The binder, a nanobody, covered a mostly helical face of a phage integrase from Pseudomonadota. Leucines, an isoleucine and aromatic side chains made much of this surface hydrophobic, with charged residues toward one end and a strand alongside.

Target sequence: MALSYVKVRAAQPEIKVYKLADDEGMVLLVHPNGSKYWRLRYRFGGKEKILALGKYSEVSLADARARRDEARKLLAIWKVAPKYFPIMNS

Starting nanobody: EVQLVESGGGLVQPGRSLTLSCAASGFTFRKYYMGWYRQAPGKQRELVAAITKRVKMYADSVKGRFTISRDNAKNSIYLQMNSLRPEDTALYYCAAGSSHRLGYFDYWGQGTQVTVSS

In silico complex, binder last:
């Protein structure tokens, strides 16, 4: 279920850290101190990894989604990079 | 015509630093994804760092030691390489790709040699 601007803004800190899911692997991490962080969960080499996308509200929901989309394009490059070589000496 | 020209390679001792530069021309620089590849003798090429407008990513083997950056005014990207190790010895290539492809780099430089040896 995708986040909305209202839901992101209204998210309140709790005793424990928690996460609110957006689409395509992005989450908003809500820290007990009130800080909110955008993160992208992804898999690479069979392992689950996390990429930090920035801190709310310095990075808006729209900006976080743009960063997610850019990161996902880089991940696609990274997953296929060993297989695609320019011809350098031929 | 697209050109990617790397510079800054050389022979350095382990533990030292180098900065690689790549000057780009022939395309709208700020709209391209850029990256640094390396290839050591007998090994496959590996992507060590990549940068978009908003995002940087690194190979695990260089994270914390290498930093990619870009300067859109100079149409350039850089690779700051700290704490160099002998296994970082390779030919380093600059690469550029447009955002409309499925994550391929379209253009490549000729490379600059980095040799880390005592």
């Amino acid at each position: 279920m995708a986040l909305s601007y209202v839901k992101v803004r209204a998210a309140q800190p709790e005793i424990k850290v928690y996460k609110l899911a957006d689409d395509e692997g992005m989450v908003l991490l809500v820290h007990p101190n009130g800080s909110k962080y955008w993160r992208l969960r992804y898999r690479f080499g069979g392992k689950e990894k996390i990429l930090a996308l920035g801190k709310y509200s310095e990075v808006s929901l729209a900006d976080a989604r743009a960063r997610r989309d850019e990161a996902r394009k880089l991940l696609a490059i990274w997953k296929v990079a060993p297989k695609y070589f320019p011809i350098m000496n031929s | 015509e697209v050109q990617l020209v790397e510079s800054g390679g050389g022979l350095v001792q382990p533990g030292r630093s180098l900065t690689l530069s790549c000057a780009a021309s022939g395309f709208t620089f700020r709209k391209y994804y850029m990256g640094w590849y390396r290839q050591a003798p007998g090994k496959q090429r590996e992507l060590v760092a990549a940068i978009t407008k908003r995002v940087k990513m690194y190979a695990d083997s260089v994270k914390g030691r290498f930093t990619i950056s870009r300067d859109n005014a100079k149409n350039s990207i850089y690779l700051q390489m700290n704490s160099l190790r002998p296994e970082d010895t390779a030919l380093y290539y600059c690469a550029a790709g447009s955002s409309h492809r499925l994550g391929y780099f379209d253009y490549w430089g000729q490379g600059t040699q980095v040799t880390v040896s005592s």

Every structure and outcome here was predicted by computation, and none was measured. Each mutant was made from and compared with the template, the best design up to that point. All mutations were in the nanobody.

## Mutant 1: positions 53 and 57

CDR2 received methionine in place of Lys53, which grazed target Glu70, and valine in place of Met57, which lay against target Leu51, Leu74, Leu75 and Trp78. The mutant scored below the template. Val57 kept those partners, but binder Arg54 lost its backbone hydrogen bond to Glu70. A short, branched valine may have filled the patch less well, though either mutation could have been responsible.

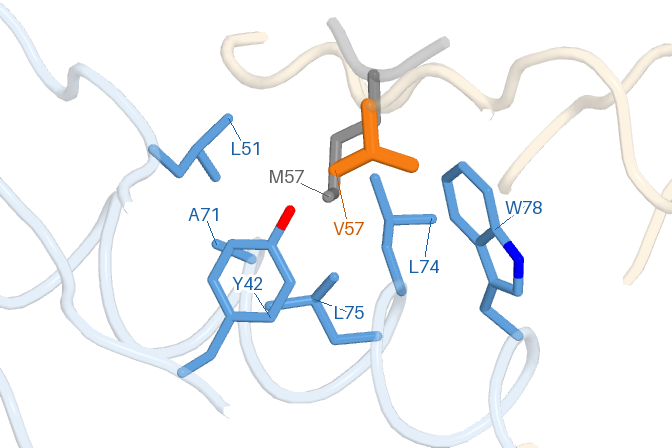
Valine (orange) in place of Met57 (gray), with target residues including Leu74 and Trp78 in blue. These views use one predicted model apiece and draw its polar contacts as dashes; only those that persist from model to model count as bonds in the text.

## Mutant 2: positions 57 and 99

Glutamate in place of Met57, on that hydrophobic patch, came with glutamine in place of Ser99, a CDR3 residue with a backbone hydrogen bond to target Lys73. The mutant underperformed badly in silico and could not be placed reliably. Burying a charge among leucines was a plausible cause, though not an isolated one.

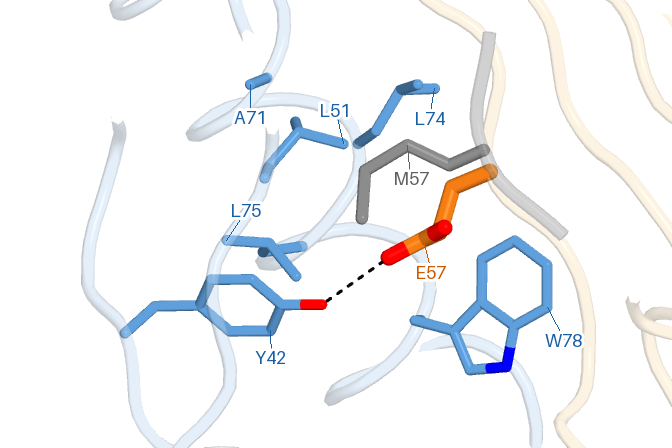
Glutamate in place of Met57, with target Leu51, Leu74, Leu75 and Trp78.

## Mutant 3: position 52

Alanine went in place of Thr52, a CDR2 residue that hydrogen-bonded to target Glu70 and touched target Leu74. The mutant scored level with the template and was not kept. Alanine still touched both residues without the hydrogen bond, suggesting that the bond was dispensable.

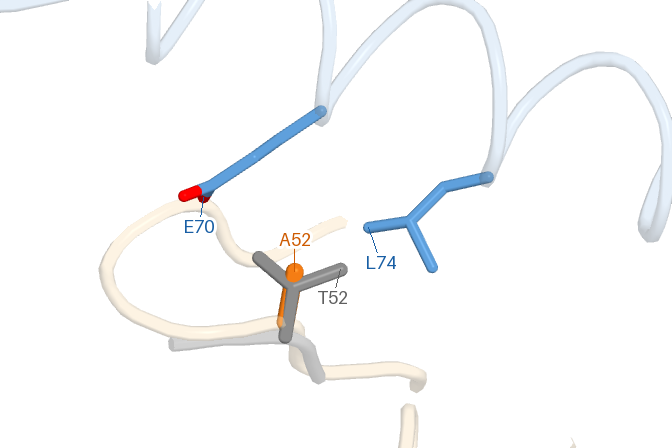
Alanine in place of Thr52, with target Glu70 and Leu74.

## Mutant 4: positions 33 and 52

This mutant had asparagine in place of Tyr33, a CDR1 residue resting on target Lys73 and Leu74, and glutamine in place of Thr52, beside target Glu70. It was expected to be a weaker binder, and its placement was uncertain. Glutamine may have been too long, although losing the aromatic ring could also have mattered.

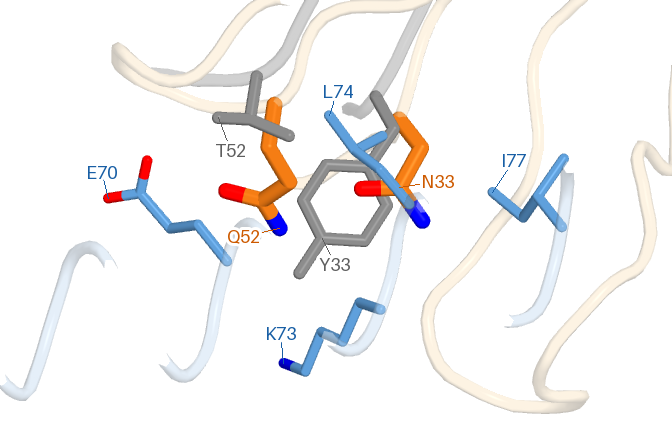
Glutamine in place of Thr52 and asparagine in place of Tyr33, with target Glu70, Lys73 and Leu74.

## Mutant 5: position 99

Threonine was tried in place of Ser99, the partner of target Lys73. The modelled interface held steady, and the template stayed. Thr99 made no lasting contact, so the lost backbone hydrogen bond probably contributed little.

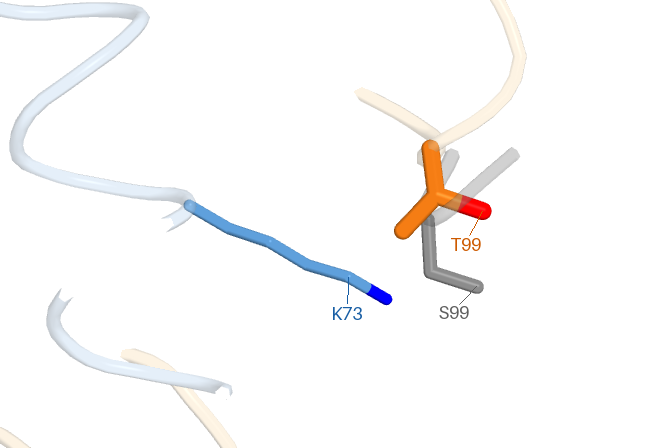
Threonine in place of Ser99, with target Lys73.

## Mutant 6: positions 50 and 103

CDR2 took threonine in place of Ala50, which touched target Leu74 and Trp78, and CDR3 took lysine in place of Gly103, which brushed target Ile77 and Val80. The modelled interface improved, and both mutations entered the template. Thr50 added a hydrogen bond to Trp78, Lys103 leaned on Val80, and binder Ala59 reached Trp78. A small hydroxyl side chain may have suited the tryptophan's ring NH, but this pairing alone could not assign credit.

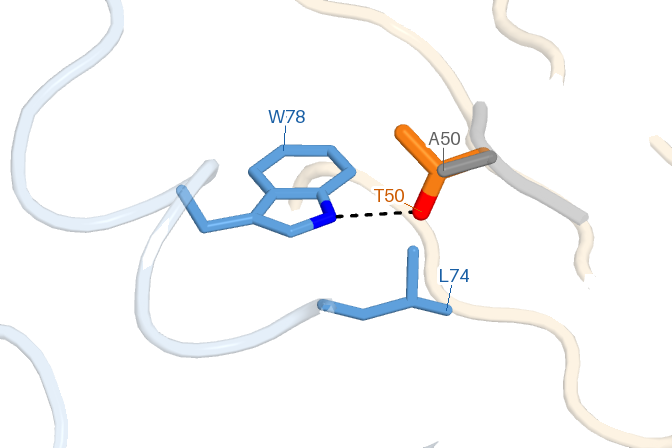
Threonine in place of Ala50, with target Leu74 and Trp78.

## Mutant 7: position 104

Lysine went in place of Tyr104, a CDR3 residue lying against target Tyr84. The mutant performed about equally in silico and was set aside. Lys104 only skimmed target Ile77, implying that the aromatic pairing was optional.

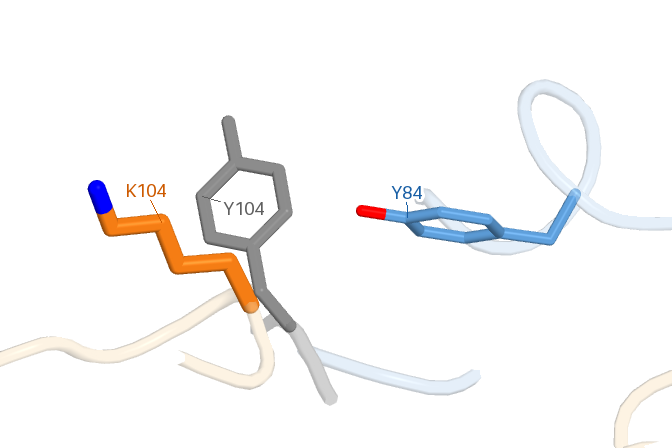
Lysine in place of Tyr104, with target Tyr84.

## Mutant 8: positions 50 and 103

Alanine returned in place of Thr50, the hydrogen-bond partner of target Trp78, with aspartate in place of Lys103, which touched target Val80. By the model, this mutant was less likely to bind. The hydrogen bond disappeared, binder Ala59 left Trp78, and Asp103 hardly reached the target. A looser hold on the tryptophan was a likely cause, though the new negative charge may have contributed.

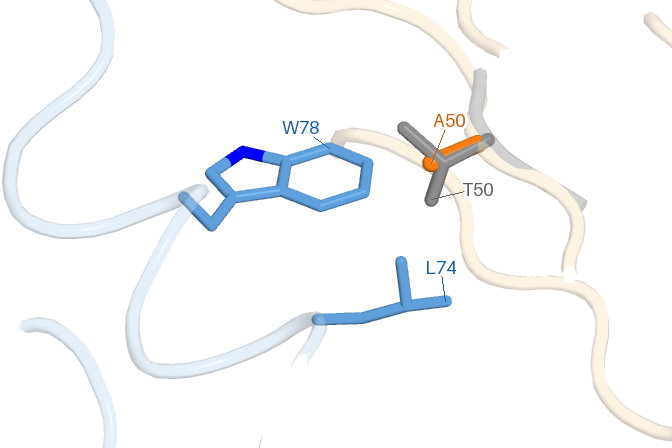
Alanine in place of Thr50, with target Leu74 and Trp78.

## Mutant 9: position 103

With methionine in place of Lys103, next to target Val80, the mutant scored about the same, and lysine stayed. Methionine also rested on Val80, while binder Tyr104 lost contact with target Tyr84. The positive charge appeared unnecessary.

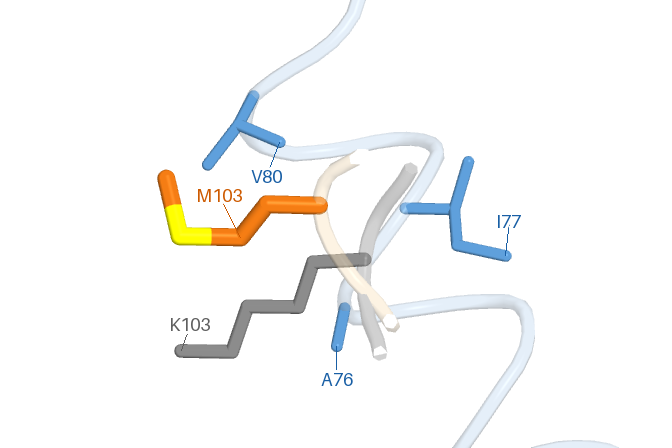
Methionine in place of Lys103, with target Ala76, Ile77 and Val80.

## Mutant 10: positions 33 and 57

Aspartate in place of Tyr33, then touching target Ile77, accompanied leucine in place of Met57, which covered target Ala71, Leu74, Leu75 and Trp78. Predicted binding was essentially unchanged, and neither was kept. Asp33 formed a salt bridge with target Lys73, and Leu57 covered much the same patch as methionine. Both seemed reasonable substitutes, although opposing effects could have cancelled.

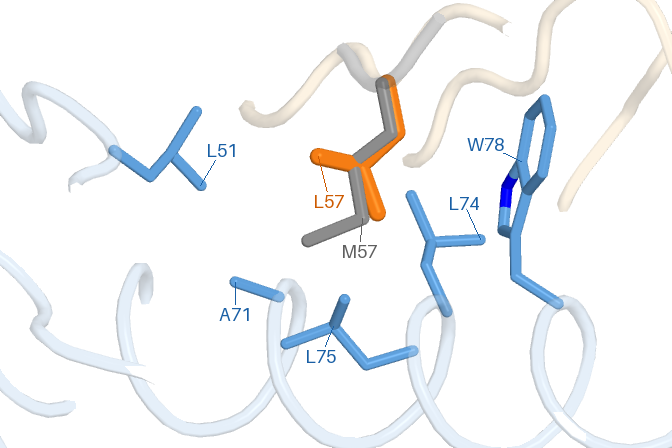
Leucine in place of Met57, with target Leu51, Leu74, Leu75 and Trp78.

## Mutant 11: position 50

Glutamine went in place of Thr50, which sat against target Leu74 and hydrogen-bonded to target Trp78. The modelled interface deteriorated sharply. Gln50 touched both but lacked the hydrogen bond, and framework Arg45 came away from target Phe85. The longer polar side chain probably fitted poorly in this close, hydrophobic spot.

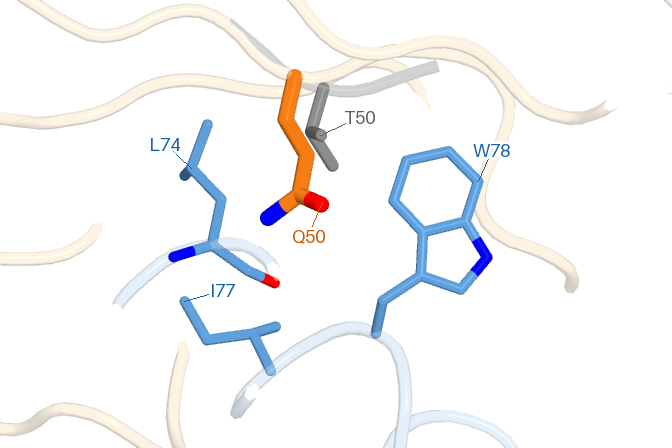
Glutamine in place of Thr50, with target Leu74, Ile77 and Trp78.

## Mutant 12: positions 52 and 55

CDR2 received glutamate in place of Thr52, the partner of target Glu70, and histidine in place of Val55, which nestled among target Arg67, Glu70, Ala71 and Leu74. The mutant scored far below the template, with no dependable binding geometry. Repulsion between the glutamates, or crowding by either larger residue, could have explained it.

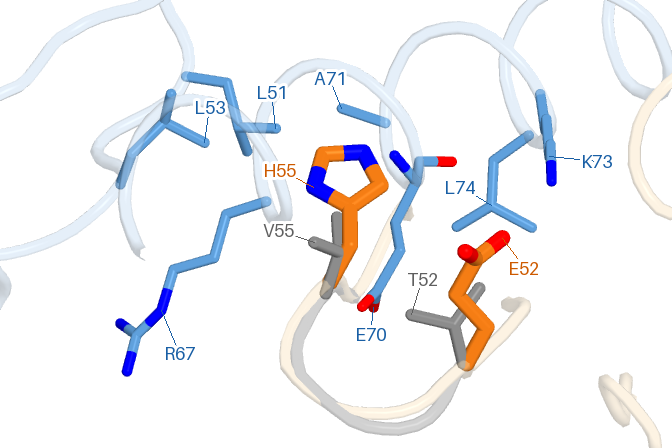
Histidine in place of Val55 and glutamate in place of Thr52, laid onto the earlier design's pose, with target Arg67, Glu70 and Leu74.

## Mutant 13: position 97

Phenylalanine went in place of Gly97, a CDR3 residue without a consistent target contact. The mutant outperformed the template in silico and replaced it. Phe97 settled on target Ile77, and binder Phe105 gained contact with target Phe85. The ring likely filled unused space beside a hydrophobic side chain.

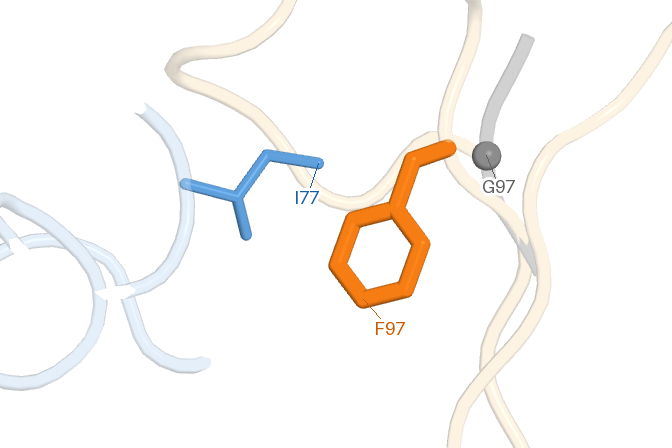
Phenylalanine in place of Gly97, with target Ile77.

## Mutant 14: positions 52 and 58

Leucine in place of Thr52, beside target Glu70 and Leu74, came with tryptophan in place of Tyr58, which grazed target Trp78. The mutant was expected to be a much weaker binder. Leu52 kept both neighbours without the hydrogen bond, binder Arg54 no longer lay against Glu70, and Trp58 stayed peripheral. Since alanine had been tolerated at 52, bulk was a likelier problem than the missing bond, though Trp58 could have shared the blame.

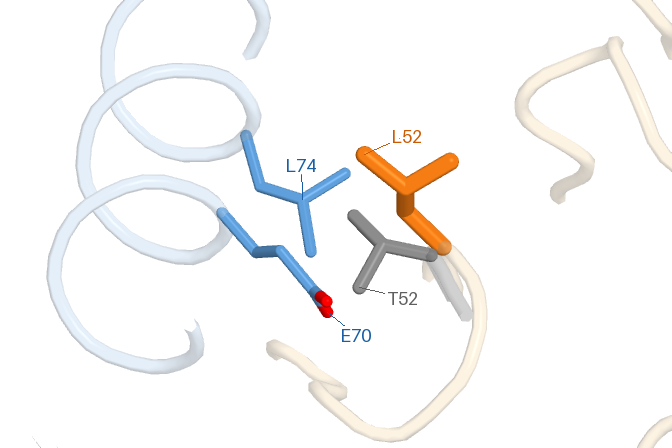
Leucine in place of Thr52, with target Glu70 and Leu74.

## Mutant 15: positions 52 and 100

Serine in place of Thr52, again beside target Glu70 and Leu74, came with arginine in place of His100, a CDR3 residue with no persistent contact. The mutant scored above the template, and both mutations were carried forward. Ser52 kept threonine's contacts and hydrogen bond, binder Lys53 gained a backbone hydrogen bond to Glu70, and binder Met57 reached target Ala71. Serine may have let the loop sit closer. Arg100 found no steady partner, but an indirect contribution remained possible.

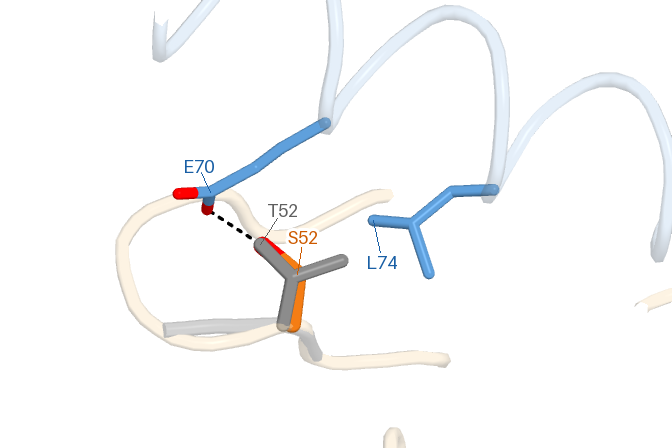
Serine in place of Thr52, with target Glu70 and Leu74.

## Mutant 16: position 103

Glycine returned in place of Lys103, by then only brushing target Val80 and Tyr84. The mutant was about as likely to bind, by the model, and lysine was retained. Glycine made only glancing contacts. Its tolerance pointed to Thr50 as the useful mutation in mutant 6.

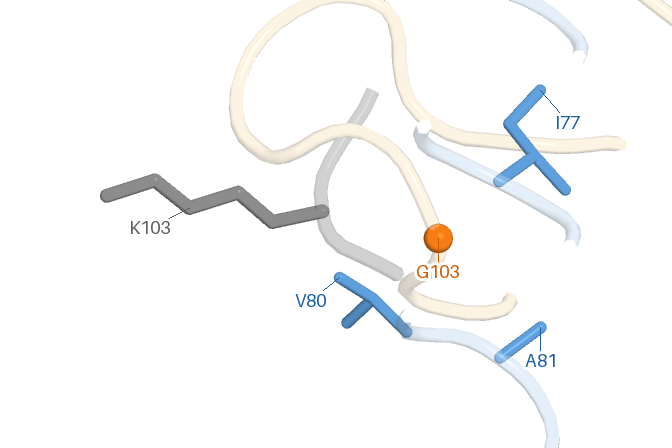
Glycine in place of Lys103, with target Ile77, Val80 and Ala81.

## Mutant 17: positions 50 and 102

Methionine went in place of Thr50, the partner of target Trp78, and tyrosine in place of Leu102, a CDR3 residue on target Lys73 and Ile77. The mutant underperformed in silico. Met50 touched target Leu74, Ile77 and Trp78 without a hydrogen bond, while Tyr102 lay on target Ala76 and Ile77. Broader contact perhaps failed to replace threonine's compact fit, though the mutations were not separated.

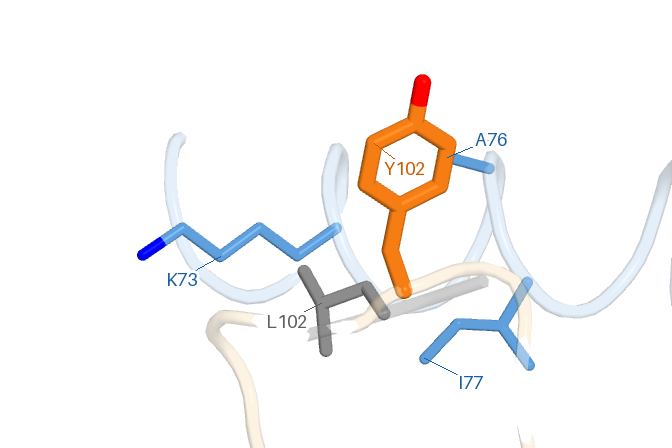
Tyrosine in place of Leu102, with target Lys73, Ala76 and Ile77.

## Mutant 18: position 55

Leucine was tried in place of Val55, which touched target Arg67, Glu70, Ala71 and Leu74. The modelled interface deteriorated. Leu55 kept the first three but exchanged Leu74 for target Leu53, suggesting that the longer side chain sat less snugly against the helix.

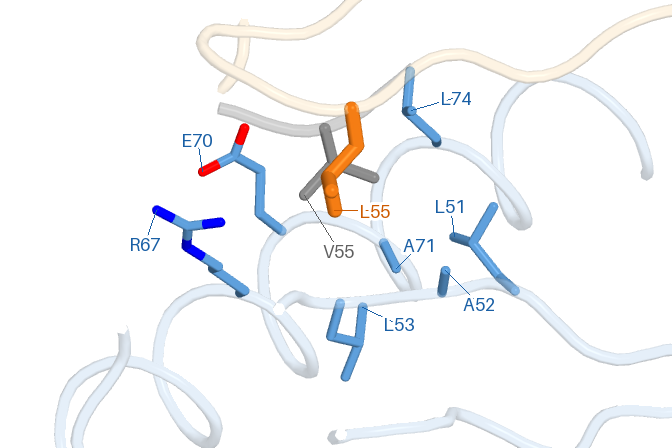
Leucine in place of Val55, with target Leu53, Arg67, Glu70, Ala71 and Leu74.

## Mutant 19: positions 57 and 59

CDR2 took tryptophan in place of both Met57, on the target's leucine patch, and Ala59, against target Trp78. The mutant was far less likely to bind, by the model. Trp57 stayed on the patch and hydrogen-bonded to target Tyr42, while Trp59 added target Phe44. These contacts did not explain the drop, though two large rings may have strained the fit.

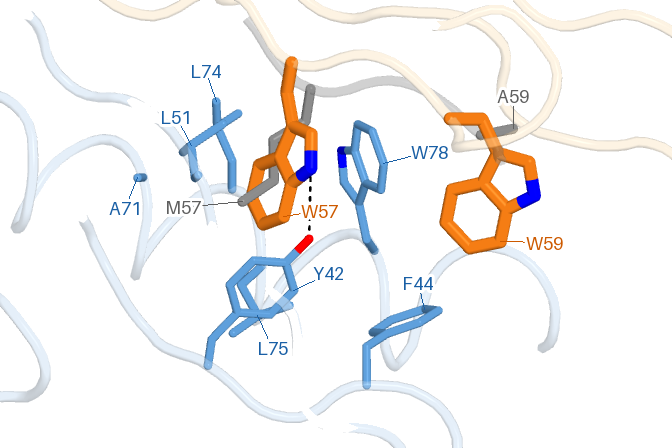
Tryptophan in place of Met57 and Ala59, with target Tyr42, Phe44 and Trp78.

## The resulting design

Mutant 15 was the best overall, scoring far above the starting nanobody with a confidently predicted interface. It carried Thr50, Ser52, Phe97, Arg100 and Lys103.

Final sequence: EVQLVESGGGLVQPGRSLTLSCAASGFTFRKYYMGWYRQAPGKQRELVATISKRVKMYADSVKGRFTISRDNAKNSIYLQMNSLRPEDTALYYCAAFSSRRLKYFDYWGQGTQVTVSS

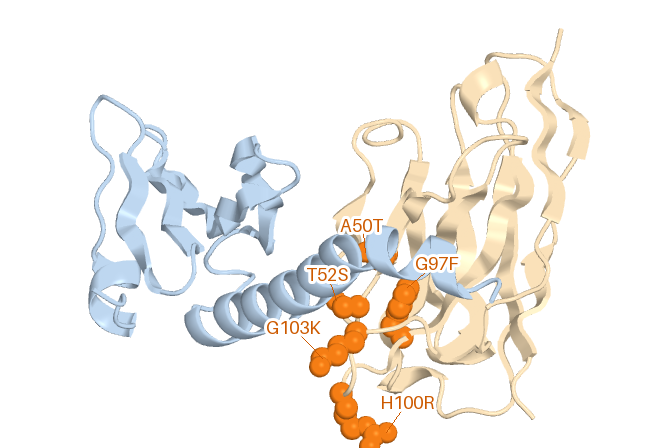
The whole final complex, with the target pale blue, the binder pale orange and side chains that differ from the start as orange spheres.

The predictions favored a compact CDR2 against the target's helical face: threonine at 50 to hydrogen-bond with target Trp78, a small residue such as serine at 52 beside target Glu70, valine at 55, and methionine or perhaps leucine at 57 on the leucine patch. In CDR3, they favored phenylalanine at 97 against target Ile77. Salt bridges from binder Arg54 to target Glu70 and from binder Asp60 to target Lys49 flanked this core, but were never tested directly. Binder positions 99, 103 and 104 tolerated the single mutations tried.

The predictions argued against larger side chains at binder positions 50, 52 and 55, and against valine, glutamate or tryptophan at 57, although the warnings for 52 and 57 rested on paired mutations. Added bulk was favored where a glycine had left room, and was best avoided where CDR2 already lay close to the target.